# Designing a minibinder against a PfkB-family protein

The surface this binder covers is an exposed strand edge flanked by helices, with hydrophobic patches on either side and charged residues around them. It belongs to a carbohydrate kinase PfkB domain-containing protein.

Target sequence: MKQERMAEKILPCMPFLDFFMPNLEEAQMITGLSDPEQMCSFFLEAGAKHVVLKMGARGSLLIGADGSRVRVPAFKVEVVDTTGCGDAWSAGFIAGLSRNLSLSEAAHLGSACGSLVASGLGSDAGIIDYESTQLFMATTPTLPLLD

Starting minibinder, 71 residues: GPPYILGMFVRRKVPQEQRDKVVEEFGLDDSISIEVTKDGLWIELGVERTEEAIEKLLSILRRLDELEAEQ

The binder's first strand and the loop before it hydrogen-bond to the backbone of target D18, F19 and M21. Its second helix lies across target K9, P12, C13 and F16.

All structures and binding effects here are computed, not measured, and may be mistaken. Every mutation is in the binder, and each variant is built on and compared with the current lead, the best design so far.

## F9H

Problem: Does the F9H variant bind more tightly or more loosely than the starting design?

Solution: Neither; it is predicted to bind about as well, so the start remains the current lead. In the first strand, binder F9 rests against target F19, I94 and L97. Histidine loses L97 but keeps the backbone pairing and adds a hydrogen bond to target D18, which may offset the loss.

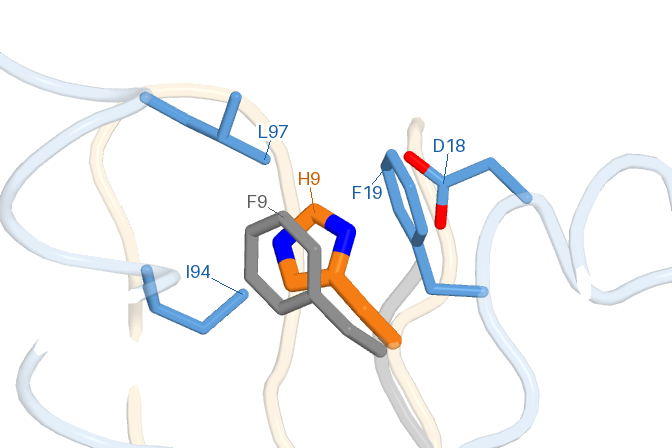
F9H beside target D18, F19, I94 and L97, with the old side chain gray, the new one orange and target residues blue. These views use one predicted model apiece and draw its polar contacts as dashes; the text follows the consensus of the predictions, so the two can differ.

## G7I and R12Q

Problem: Is there any binding benefit from G7I with R12Q?

Solution: No benefit and no harm are predicted, and neither loop mutation is kept. Isoleucine preserves the backbone bond to target M21 and reaches target D87 and S90, while glutamine gives up the salt bridge to target D18. These effects may cancel, or both may be small.

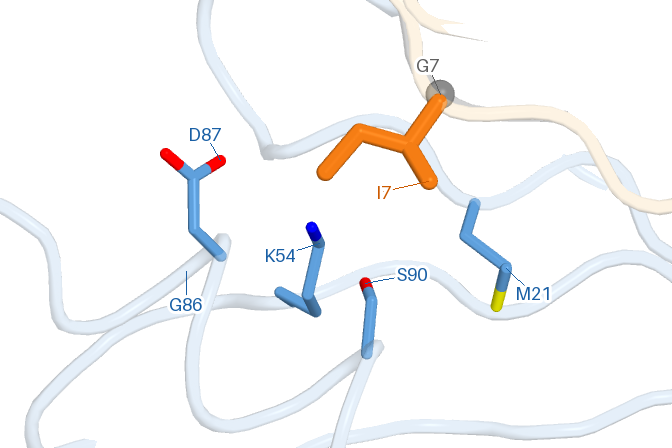
G7I near target M21, G86, D87 and S90.

## L61Y and R62L

Problem: If L61Y and R62L are made, does binding suffer?

Solution: Yes, predicted binding suffers greatly, and both are dropped. The original second-helix residues lie against target F16, whereas neither replacement holds a steady contact. Binder D65 also leaves that ring, and binder R12 loses its salt bridge. The helix seems to be unseated, though either mutation could be responsible.

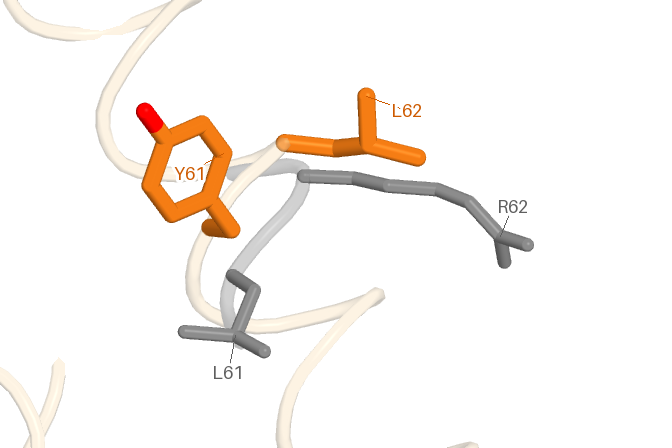
L61Y and R62L, with the old binder laid onto the new pose.

## Y4T and L45D

Problem: What is the call on Y4T with L45D: keep, cut or indifferent?

Solution: Cut; modelled binding worsens. In the opening loop, binder Y4 covers target E25, E26 and M29, while threonine only grazes E26. In the third strand, aspartate loses leucine's faint touch on target I10. Lost packing or a charge in hydrophobic surroundings could explain the decline.

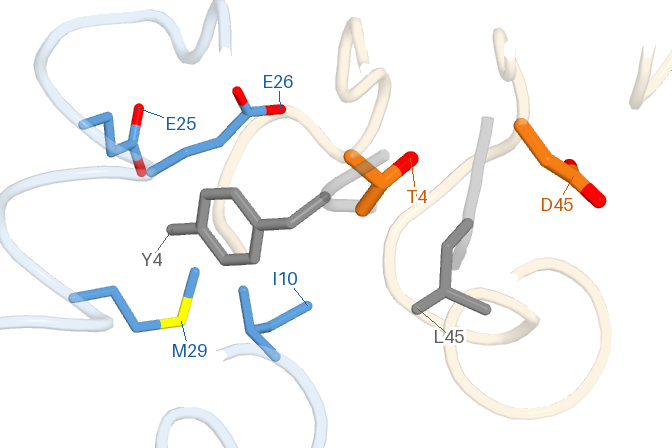
Y4T and L45D with target I10, E25, E26 and M29.

## L57E

Problem: Does L57E make binding tighter or looser?

Solution: Looser, the prediction says, so leucine stays. Binder L57, in the second helix, sits against target C13, which glutamate hardly reaches. New hydrogen bonds between binder R49 and target K9 do not rescue the variant. A carboxylate is probably a poor match for this nonpolar patch.

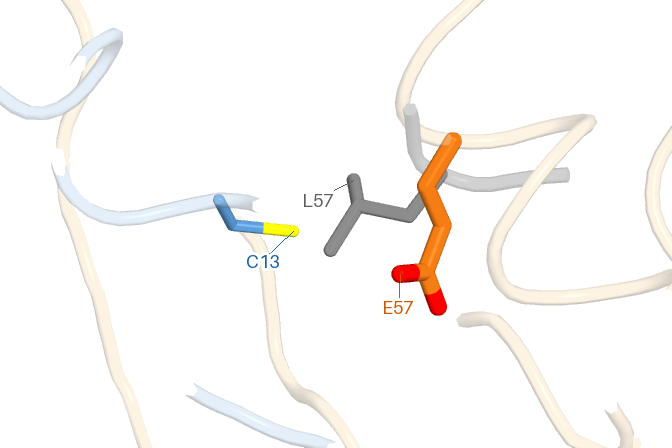
L57E beside target C13.

## L61H

Problem: Does L61H bring any benefit?

Solution: Neither benefit nor harm is expected, and the current lead stands. Histidine meets target F16 from the second helix, as leucine does. The position appears to accept some polarity when that contact survives.

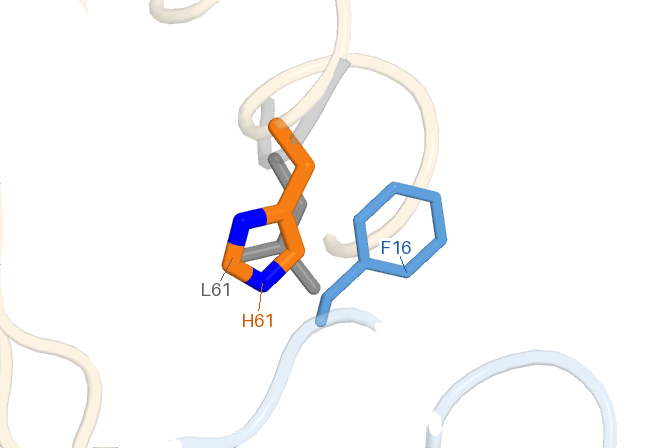
L61H beside target F16.

## V10A

Problem: Would binding suffer with V10A?

Solution: No, predicted binding improves, and this variant becomes the current lead. First-strand valine presses on target L17, whereas alanine only brushes target F16, L17 and D18. Elsewhere, binder L6, W42 and E44 gain contacts with target P22, A91 and S90 respectively, while binder Y4 disengages. A smaller side chain may let the surrounding interface settle better.

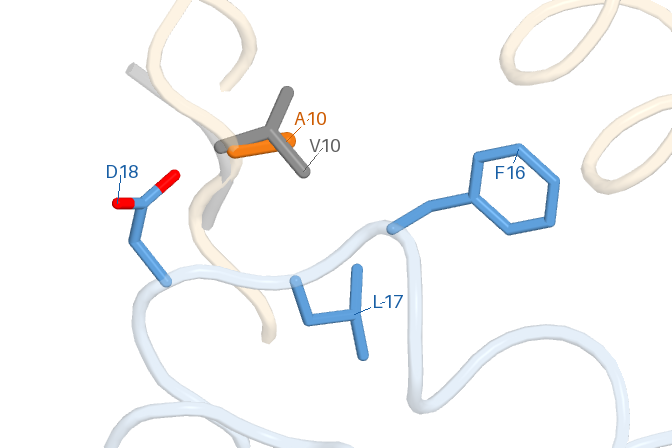
V10A with target F16, L17 and D18.

## R62H

Problem: Keep, cut or indifferent on R62H?

Solution: Indifferent; computed binding is flat, and arginine stays. Both side chains lean on target F16 from the second helix, suggesting that covering the ring matters more here than carrying a positive charge.

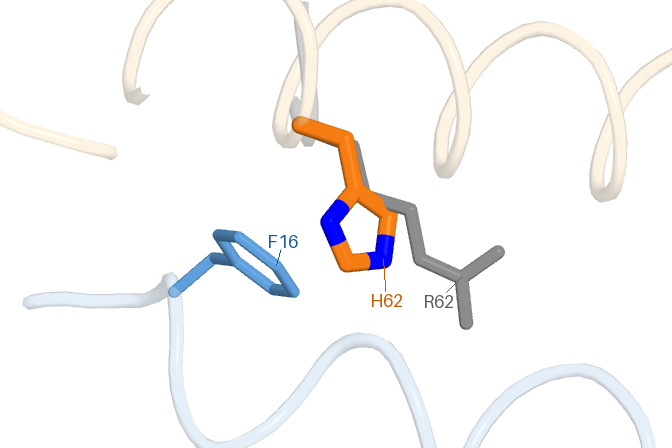
R62H beside target F16.

## A10Q

Problem: Does the A10Q variant hold the target more tightly or more loosely?

Solution: Far more loosely in the prediction, so alanine is retained. Glutamine adds a hydrogen bond to the backbone of target F16, but binder F9, W42 and E44 lose target L97, A91 and S90 respectively. Since alanine also beats valine, this strand position probably has little room, and a hydrogen bond cannot pay for the crowding.

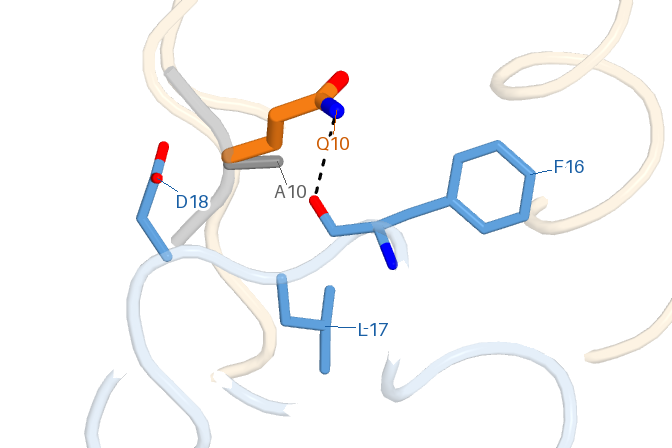
A10Q with target F16, L17 and D18.

## R11Q

Problem: Is anything gained from R11Q?

Solution: Predicted binding neither gains nor loses, and the mutation is left out. Either residue at this first-strand position touches target D18 and hydrogen-bonds to it through the binder's backbone. That may be why the side chain's charge is dispensable.

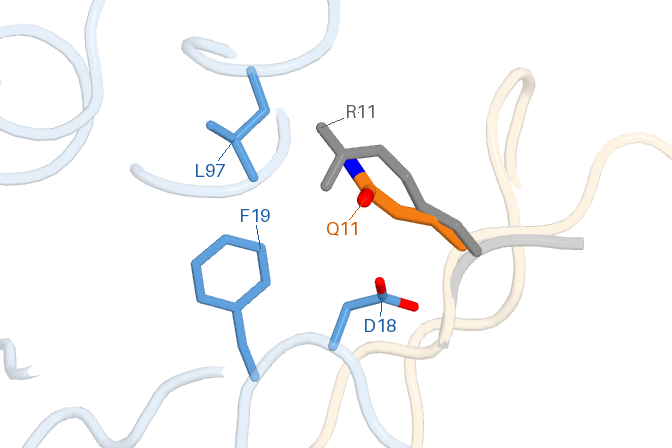
R11Q with target D18, F19 and L97.

## F9I

Problem: If F9I is made, does binding suffer?

Solution: Yes, it is predicted to suffer, so phenylalanine stays. Isoleucine keeps the strand pairing and target F19 and I94, but trades target L97 for M21 and F93. Histidine loses L97 without penalty, so the likelier explanation is shape: a flat ring seems to fit better than a branched chain.

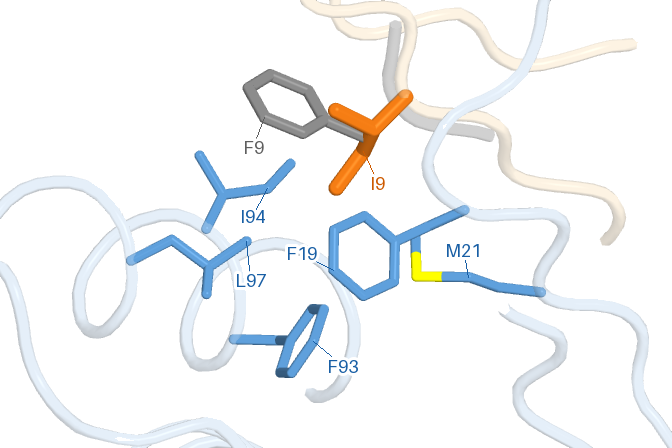
F9I among target F19, M21, F93, I94 and L97.

## R49Y and L58M

Problem: What is the verdict on R49Y with L58M: keep, cut or indifferent?

Solution: Indifferent; modelled binding is level, and neither is adopted. In the loop before the second helix, tyrosine keeps target M6 and adds I10, but forfeits arginine's salt bridge to target E26, perhaps an even trade. In the helix, flexible methionine covers target P12, C13 and F16, as leucine does.

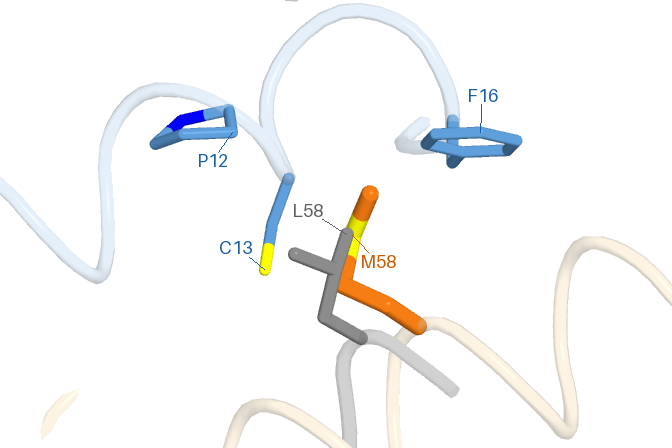
L58M with target P12, C13 and F16.

## D39H and L58F

Problem: Is binding tighter or looser with D39H and L58F?

Solution: It is predicted to be looser, and both are discarded. The loop histidine makes fuller contact with target S98, and phenylalanine keeps leucine's partners, so the local contacts do not explain the result. Farther away, binder R49 loses its salt bridge to target E26, possibly because added bulk shifts the fit.

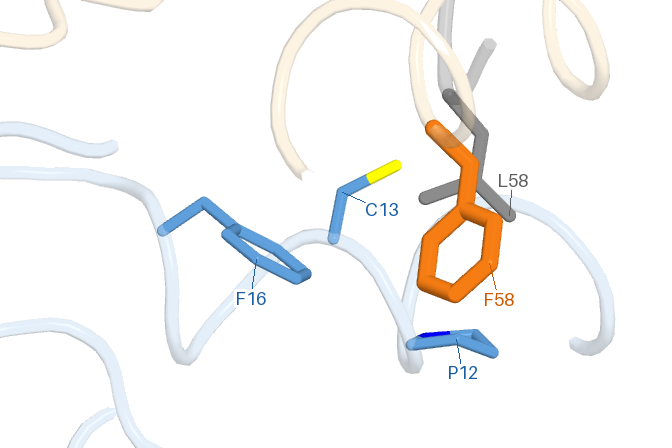
L58F with target P12, C13 and F16.

## M8K and D65L

Problem: Do M8K and D65L offer any benefit?

Solution: None; the pair is a large predicted liability and is dropped. In the current lead, first-strand M8 nestles against target L17 and F20, and second-helix D65 touches target F16. The variant cannot be placed reliably on the target, so its contacts are unknown. Burying lysine's charge is a plausible cause, but D65L may contribute.

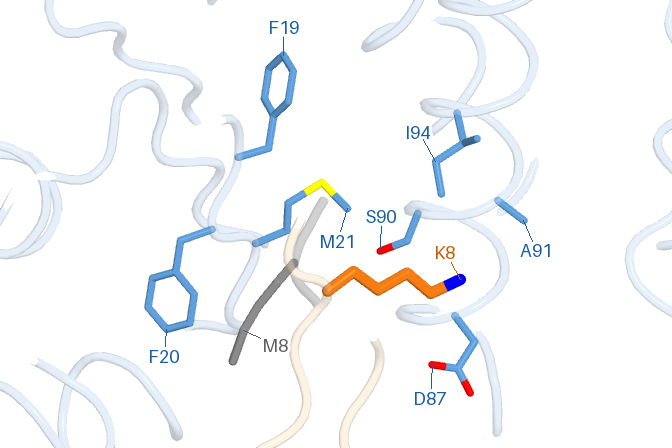
M8K with target F19, F20, M21, S90 and I94.

## R11P and E55Q

Problem: Would R11P with E55Q hurt binding?

Solution: Yes, computed binding falls sharply, and neither is kept. Proline, which has no backbone NH, loses the hydrogen bond to target D18 that the tolerated R11Q preserves. In the second helix, E55Q removes packing and a salt bridge with target K9. Either loss, or both, could account for the fall.

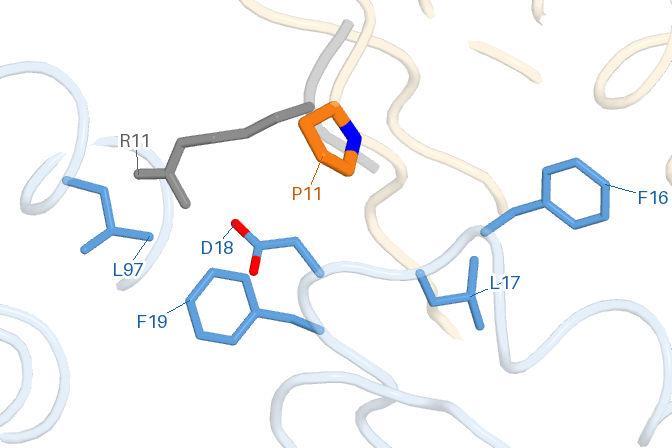
R11P near target F16, L17, D18 and F19.

## F9Y and R62Y

Problem: Keep, cut or indifferent on F9Y with R62Y?

Solution: Indifferent; predicted binding holds steady, and the current lead is unchanged. Binder Y9 retains the strand pairing and target F19 and I94, though not L97, while binder Y62 still covers target F16. Both rings appear to do much the same job as the residues they replace.

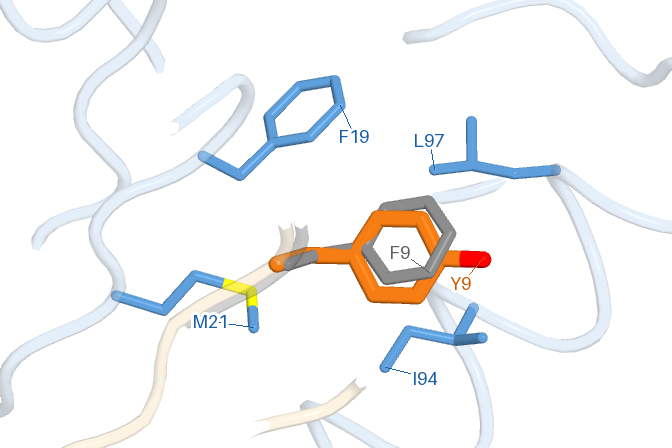
F9Y with target F19, M21, I94 and L97.

## G7L

Problem: Does G7L tighten or loosen binding?

Solution: It loosens predicted binding, so glycine stays. Leucine keeps the loop's backbone bond to target M21 and adds packing with target M21, G86 and S90, but binder F9 loses target L97 and binder E44 loses target S90. Size alone is a doubtful explanation, since isoleucine is tolerated here alongside R12Q in the starting design. Shape or the surrounding sequence may matter.

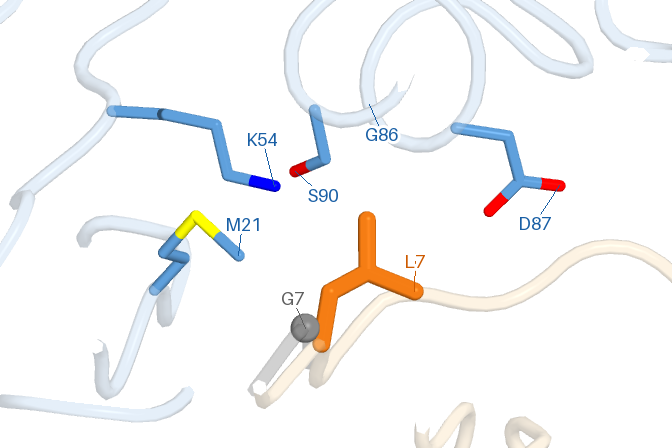
G7L near target M21, G86, D87 and S90.

## F9Y and R49F

Problem: Is there any binding benefit from F9Y with R49F?

Solution: Yes, a predicted benefit, and both mutations join the current lead. Binder Y9 keeps all of phenylalanine's partners. Binder F49 gives up the salt bridge to target E26 and spreads across target M1, M6, K9 and I10, while binder L6 engages target E26 and I30. The broader hydrophobic contact is a plausible source of the gain, although neither mutation is tested alone.

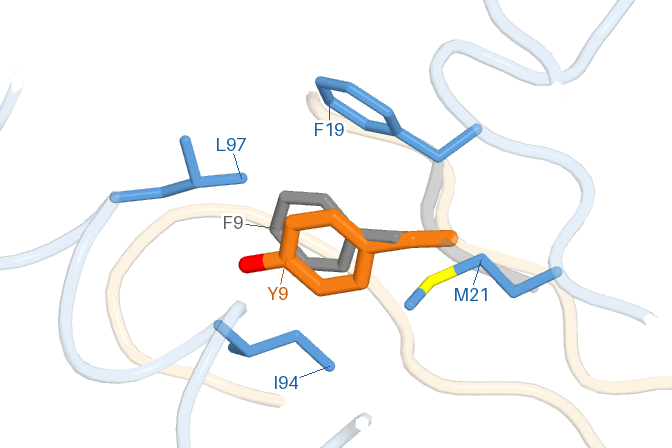
F9Y beside target F19, M21, I94 and L97.

## What this target wants

The best design carries F9Y, V10A and R49F. It is predicted to bind far better than the start, with a confidently modelled interface.

Final sequence: GPPYILGMYARRKVPQEQRDKVVEEFGLDDSISIEVTKDGLWIELGVEFTEEAIEKLLSILRRLDELEAEQ

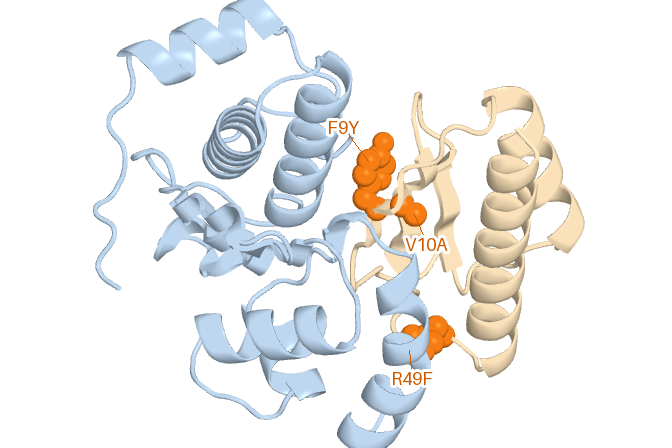
The final complex, with the target pale blue, the binder pale orange and side chains that differ from the start as orange spheres.

The predictions favor a binder whose backbone at positions 7, 9 and 11 hydrogen-bonds to the target's strand edge. Along that stretch of the binder, they favor glycine at 7, a flat ring at 9 and a small residue at 10, with hydrophobic L6 and M8 retained against target F20.

Over the target's first helical stretch, the favored binder has phenylalanine at 49, at least alongside Y9, and leucine-like side chains at 57 and 58. Binder positions 61 and 62 accept some variety, provided they keep covering target F16.

The predictions argue against bulk at binder position 10, isoleucine at 9, leucine at 7 and glutamate at 57. On the weaker evidence of paired mutations, they also discourage charge at 8 or 45, proline at 11, phenylalanine at 58 and removing binder E55's salt bridge to target K9.